Engineer: The target is a Flavobacteriaceae toxin, possibly one domain of it: MGNYKLSSRATVDISDIYMYGINKFGVKLSKSYVLELHQNLNLLIKHKELWRPAFYIKNGLFKYSYKSHIIFFVEDEHFVFISRILHKTMDFRSHL

The starting nanobody, numbered sequentially, is: EVQLAESGGGLVEPGGSLRLSCAASGRTLGGLPMGWGRQAPGKQRELVATILGTGRLLYVDSVKGRFTISRDNAKNTVYLQMNSLKPEDTAVYYCNAYRVTVTDFKADSWGQGTQVTVSS

Predicted complex (target, then binder):
């Protein structure tokens, strides 16, 4: 049984995504997008074939793309630790 | 739990200014995004200003250039400076903090609100 945990910074990331979405698209669409992210995090932990290495940024770092965002994570002994959820247009090195 | 207390509302003439404060107590907000919403009688609540965890400021068009959101993390307080107030700004103003997790999708820390009335 796989689990994931959000880092404190990833919690801020997803909360910012929600608030940005409310401002630009409204509450309904923003909630839907955040729920889809949650669903994809659950999919991610069950399907390692979806993982892509991001070792050029940090040793042991993996990434997974969903729509406009890239999920960065590391594997721990008991869970997947979600480090950041960043917009694909961001400079990842300055945020990782 | 986070408790939010809005203050600074009142009666003001058109063109006047008010500064709203939102003091957070209990759990620290830790850089989470925070915002101000308002609800006029018979209307739906609308979010008018937001300060993101990144520091980015977002406003709805109707208040751009007139309202400024800011945050003092040391005091655990968020402010809304409202200038050039208009009668259509009359509403109860609520501050909120948003914490979204994979298991608890709630933007549910709203205060009791503070009344702003702009009348000639």
């Amino acid at each position: 049984m796989g689990n994931y945990k959000l880092s404190s910074r990833a919690t801020v990331d997803i909360s910012d995504i929600y608030m940005y979405g409310i401002n630009k698209f409204g509450v309904k669409l923003s909630k839907s997008y955040v729920l889809e992210l949650h669903q994809n995090l659950n999919l991610l932990i069950k399907h390692k074939e979806l993982w892509r290495p991001a070792f050029y940024i940090k040793n042991g770092l993996f990434k997974y793309s969903y729509k406009s965002h890239i999920i960065f994570f590391v594997e721990d002994e008991h869970f997947v630790f979600i480090s950041r959820i960043l917009h694909k247009t961001m400079d990842f090195r300055s945020h990782l | 739990e986070v408790q939010l207390a809005e203050s600074g509302g009142g009666l003001v003439e058109p063109g006047g200014s008010l500064r709203l404060s939102c003091a957070a107590s209990g759990r620290t907000l830790g850089g989470l995004p925070m915002g101000w919403g308002r609800q006029a009688p018979g209307k739906q609540r609308e979010l008018v200003a937001t300060i993101l965890g990144t520091g980015r400021l977002l406003y709805v068009d109707s208040v751009k250039g007139r309202f400024t959101i800011s945050r003092d993390n040391a005091k655990n307080t968020v402010y809304l400076q409202m200038n050039s107030l208009k009668p259509e700004d009359t509403a109860v103003y609520y501050c909120n903090a948003y914490r979204v997790t994979v298991t608890d999708f709630k933007a549910d820390s709203w205060g009791q609100g503070t009344q702003v009335t702009v009348s000639s």

How does it sit?

Analyst: All structures and outcomes here are computed, not measured. The binder's CDR1, CDR2 and framework Leu47 lie along a target helix bearing Ser15, Asp16, Met19, Tyr20 and Asn23. The backbones of binder Gly53 and Thr54 hydrogen-bond to Asp16, while CDR3 reaches target Tyr18, Val34 and His38.

Engineer: Does the P33Y, F105L variant hold the target more tightly?

Analyst: Seemingly not; its predicted grip loosens sharply. In the reference, our best design so far, binder Pro33 rests on target Ser15, Asp16 and Met19, and binder Phe105 on target Tyr18, Lys31 and Val34. The variant has no reliable placement, and either substitution could be responsible.

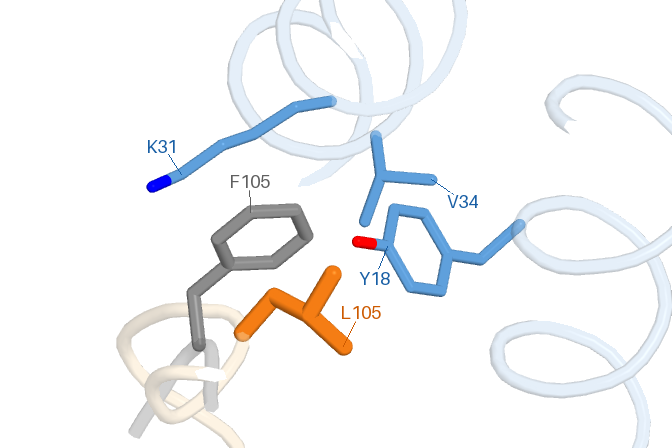
F105L beside target Tyr18, Lys31 and Val34, with the old side chain gray, the new orange and the target blue. Each close-up shows one of several predicted models, with close polar atoms joined by dashes; a bond that most other predictions lack is treated as absent in the text.

Engineer: Is P33Y with V100S worth it?

Analyst: Probably not; binding is predicted to fall steeply. Binder Val100 normally contacts target Ser15 and Tyr18, but again no dependable pose emerges. The shared P33Y is suspect, since tyrosine may crowd the helix.

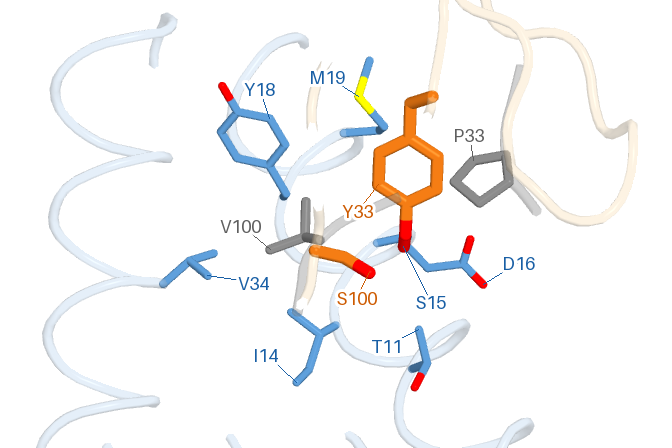
V100S and P33Y near target Ser15, Asp16, Tyr18 and Met19.

Engineer: Is Y98I with D108L deleterious?

Analyst: No, it is predicted to help, and becomes the reference. Binder Ile98 keeps tyrosine's contact with target Met19 and adds Tyr18. Binder Leu108 grazes Met19, where aspartate had no lasting contact. Both plausibly suit this greasy patch.

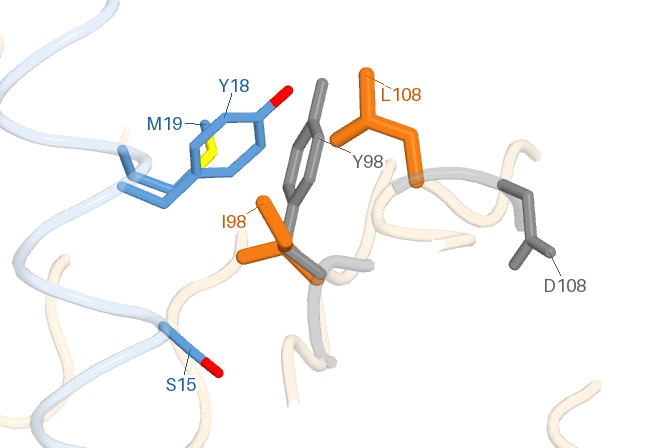
Y98I and D108L near target Ser15, Tyr18 and Met19.

Engineer: Consider L32F with L52R. Does it raise, lower or preserve binding?

Analyst: It lowers predicted binding greatly. Binder Leu32 and Leu52 sit against target Val12 and Asp16 respectively. Arginine could in principle pair with aspartate, but with these two larger side chains the binder finds no convincing position.

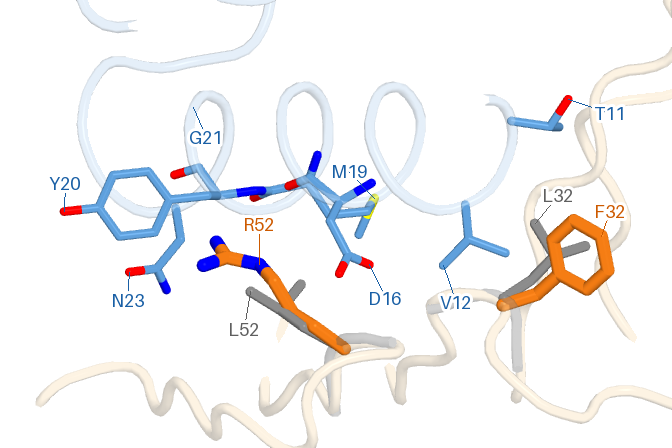
L52R and L32F laid onto the earlier pose, near target Val12, Asp16 and Met19.

Engineer: Does L32G with K106L tighten the hold?

Analyst: Seemingly yes; the predicted gain makes it the reference. Binder Gly32 only brushes target Val12. Binder Leu106, replacing a lysine with no stable contact, nestles against target Ile14, Tyr18 and Val34, with a backbone hydrogen bond to Tyr18. The pose shifts: binder Thr50 gains a hydrogen bond to target Asn23, and binder Val100 loses one to target Ser15. Filling the hydrophobic patch may outweigh that loss.

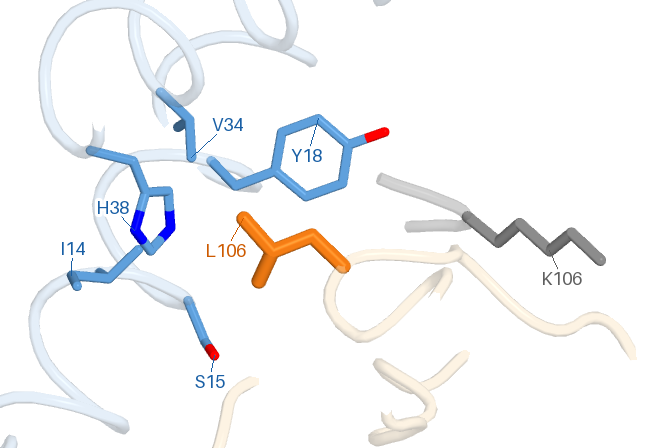
K106L near target Ile14, Tyr18 and Val34, with the old binder laid onto the new pose.

Engineer: Would G30I with T50M pay off?

Analyst: Probably not; a large drop in binding is expected. Binder position 30 skims target Val12 either way. Binder Met50 touches target Met19 and Asn23 but lacks threonine's hydroxyl, so the hydrogen bond to Asn23 disappears, as does binder Leu47's contact there. That likely contributes.

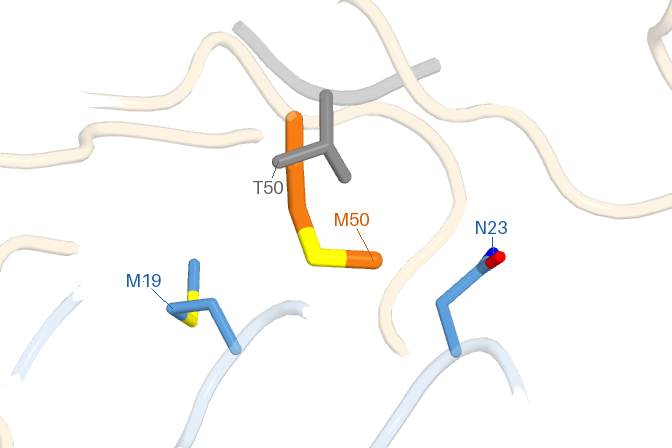
T50M beside target Met19 and Asn23.

Engineer: Does P33Y with L52H harm binding?

Analyst: Yes, severely, in the prediction. Binder Tyr33 hydrogen-bonds to target Asp16, but binder His52 gives up leucine's packing on Asp16 and Met19, just grazing target Val12. The pose moves, and binder Gly53 and Thr50 lose their hydrogen bonds. A new salt bridge from binder Arg56 to Asp16 apparently cannot compensate.

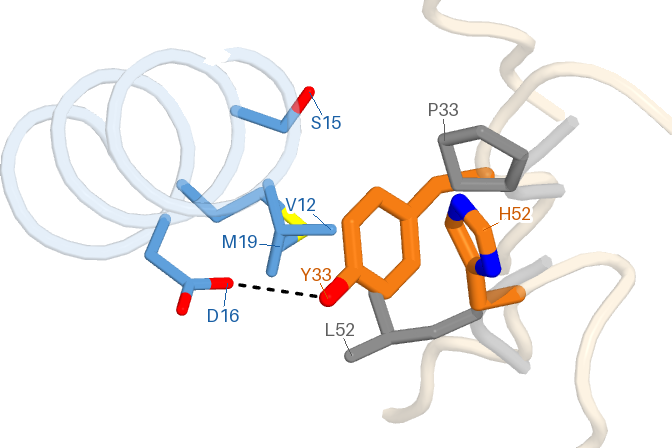
P33Y and L52H near target Val12, Asp16 and Met19, with the old binder laid onto the new pose.

Engineer: What does G32A with L106Y do to binding?

Analyst: It preserves predicted binding, and the reference stands. Binder Ala32 lightly touches target Val12 and Ser15. Binder Tyr106 loses target Val34 and the backbone hydrogen bond but still covers Ile14 and Tyr18, which may suffice.

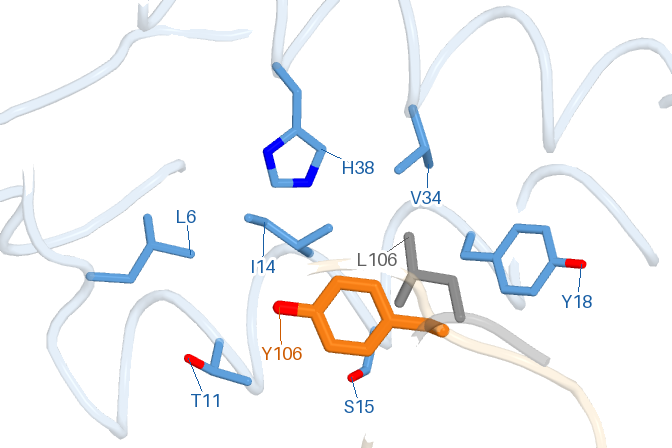
L106Y near target Ile14, Tyr18 and Val34.

Engineer: Does the L52V, N96V variant grip more firmly?

Analyst: Seemingly not; its modelled grip is far weaker. The shorter binder Val52 keeps target Asp16 but loses Met19, and binder Val96 drops asparagine's faint Met19 contact. The pose shifts, costing the hydrogen bonds of binder Thr50 and Thr54. Leucine's reach may help seat CDR2.

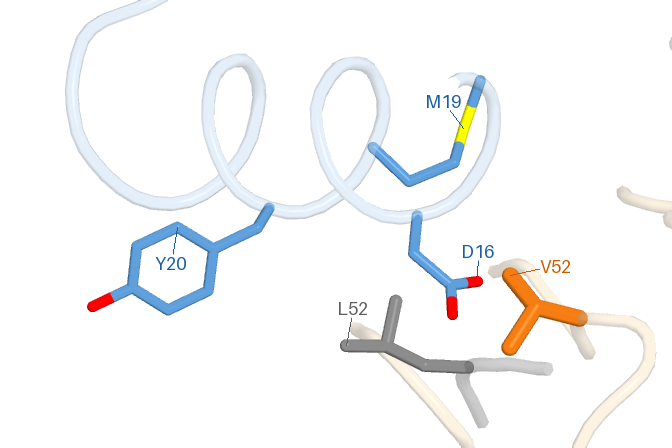
L52V beside target Asp16, Met19 and Tyr20.

Engineer: Is R99Y with L106Q worth making?

Analyst: Probably, yes. A gain in binding is predicted, and it becomes the reference. Binder position 99 has no persistent target contact before or after. Binder Gln106 keeps target Ile14 and Tyr18, trades Val34 for Ser15, and hydrogen-bonds to His38 in place of Tyr18. Glutamine can both pack and offer a polar tip, a plausible benefit, though R99Y may contribute indirectly.

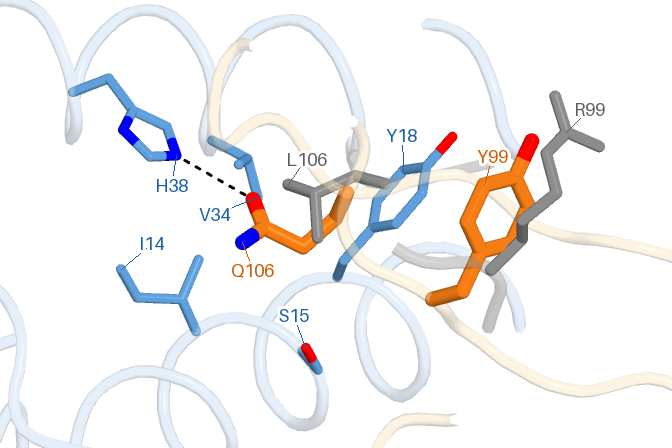
L106Q and R99Y, with target Ile14, Ser15, Tyr18 and His38.

Engineer: Is L52I with I98V detrimental?

Analyst: Yes, predicted binding suffers heavily. Binder Ile52 retains only target Asp16, where leucine also reaches Met19 and Tyr20. Binder Val98 loses target Tyr18. Binder Val100 gains contacts, but binder Phe105 and Gln106 shed some. Isoleucine matches leucine in size, so shape may matter at 52.

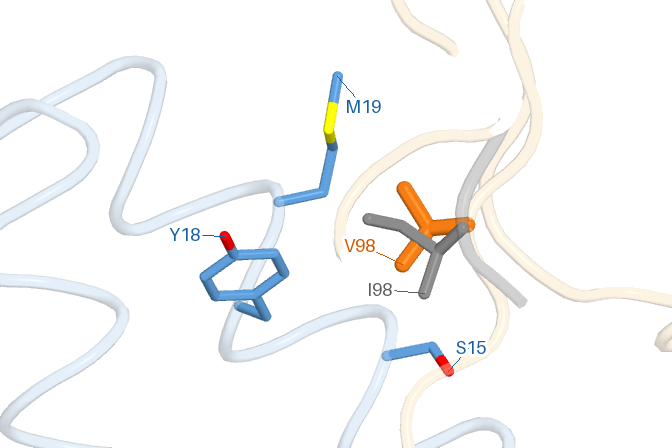
I98V beside target Ser15, Tyr18 and Met19.

Engineer: Take G30S with F105W. Does binding rise, fall or hold?

Analyst: It is predicted to hold, so the reference stays. Binder Ser30, like glycine, skims target Val12. Binder Trp105 keeps phenylalanine's contacts with target Leu35 and His38 and adds Val34, to no evident benefit.

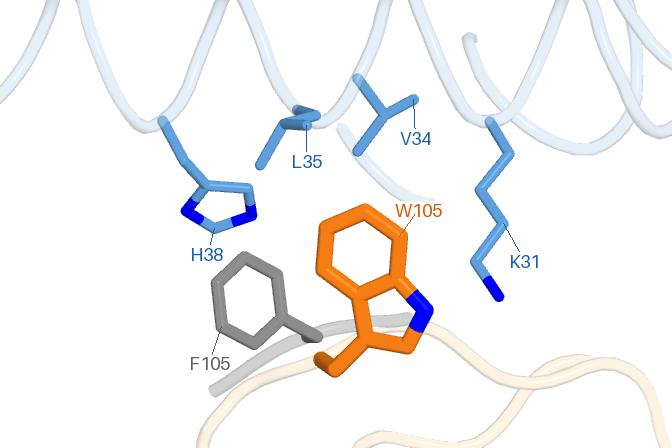
F105W near target Val34, Leu35 and His38.

Engineer: Does L52R with L108F bind more tightly?

Analyst: Seemingly not; predicted binding falls drastically, with no trustworthy pose. Binder Leu108 only grazes target Tyr18, Met19 and Ile22, whereas binder Leu52 lies firmly on the helix. Both arginine variants lose their placement, implicating L52R without clearing its partners.

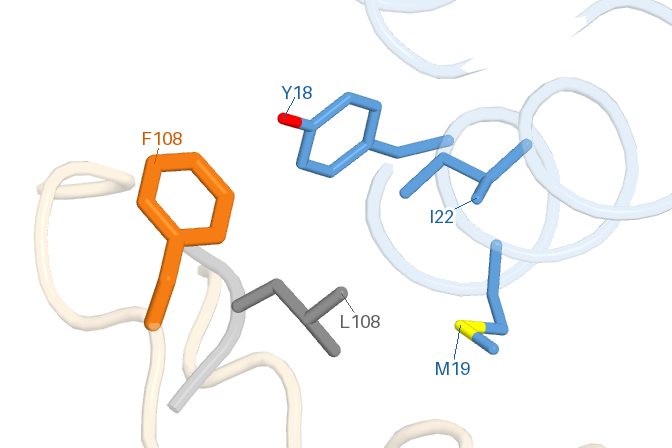
L108F laid onto the earlier pose, near target Tyr18, Met19 and Ile22.

Engineer: Is I98V with L108V worthwhile?

Analyst: Not for binding; no change is expected, and it is not kept. Binder Val98 again loses target Tyr18, while binder Val108 keeps leucine's light contacts. Tolerance of I98V here suggests L52I drives the earlier loss.

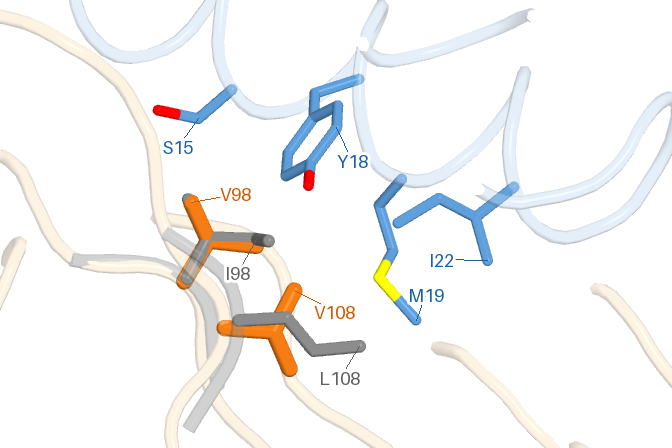
I98V and L108V near target Ser15, Tyr18, Met19 and Ile22.

Engineer: Is F105L with A107Y deleterious?

Analyst: No, it is predicted to be neutral, leaving the reference in place. Binder Leu105 lets go of target Leu35 and His38, and binder Tyr107 adds a glancing touch on target Lys31 to alanine's on Tyr18. New contacts elsewhere, including binder Asp104 on target Leu6, may compensate.

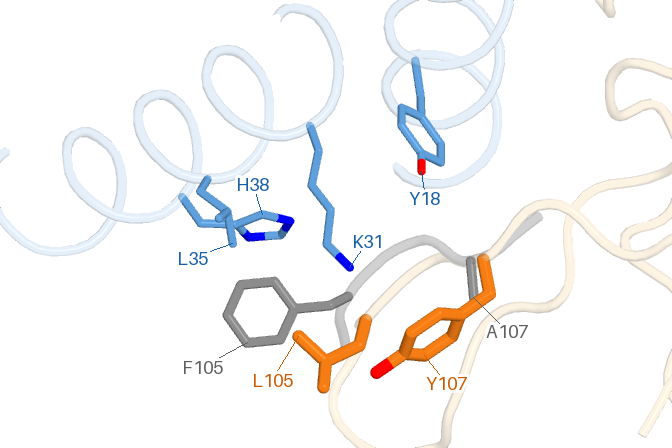
F105L and A107Y near target Tyr18, Lys31, Leu35 and His38.

Engineer: Consider T54I with D104T. Which way does binding go?

Analyst: Predicted binding stays level, so neither is carried forward. Binder Ile54 keeps the backbone hydrogen bond to target Asp16 and adds packing on Met90 and His95. Binder Thr104 turns a faint touch on target His38 into a backbone hydrogen bond. These contacts don't explain the absence of a gain.

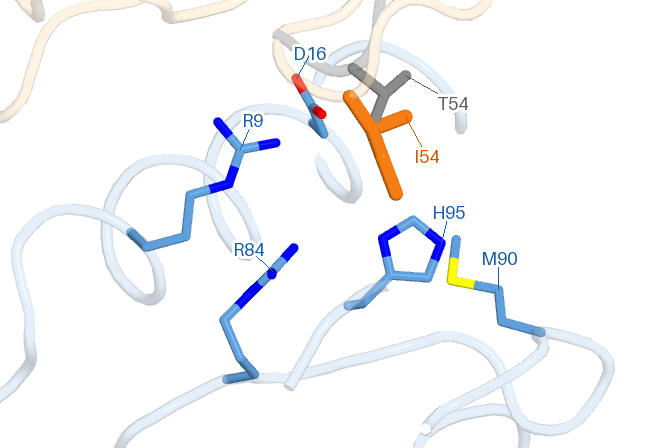
T54I near target Asp16, Met90 and His95.

Engineer: Which design is best overall?

Analyst: The one carrying L32G, Y98I, R99Y, L106Q and D108L. It has a confidently modelled interface and far better predicted binding than the start: EVQLAESGGGLVEPGGSLRLSCAASGRTLGGGPMGWGRQAPGKQRELVATILGTGRLLYVDSVKGRFTISRDNAKNTVYLQMNSLKPEDTAVYYCNAIYVTVTDFQALSWGQGTQVTVSS

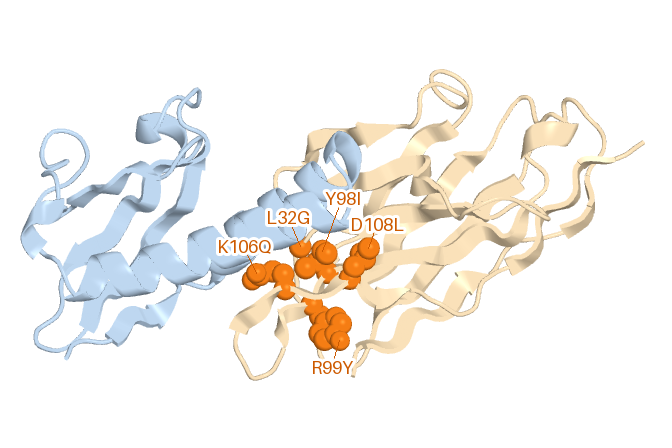
The final complex, with the target pale blue, the binder pale orange and the changed side chains as orange spheres.

Engineer: What does this target want from a binder?

Analyst: The predictions favor close packing along its helix around Met19, secured by hydrogen bonds, though paired substitutions leave individual credit uncertain. On the binder, they favor compact Pro33, leucine at 52, Thr50's hydroxyl for target Asn23, and the backbone at 53 and 54 facing target Asp16. Binder Leu47 and Leu58 flank that core.

In CDR3, they favor aliphatic residues at 98 and 108 near target Tyr18 and Met19, and a side chain at 106 that covers target Ile14 and Tyr18, preferably glutamine bonding to His38. Binder positions 54, 104, 105 and 107 look permissive, and glycine or alanine suits 32. They argue against tyrosine at 33, methionine at 50, and arginine, histidine, valine or isoleucine at 52.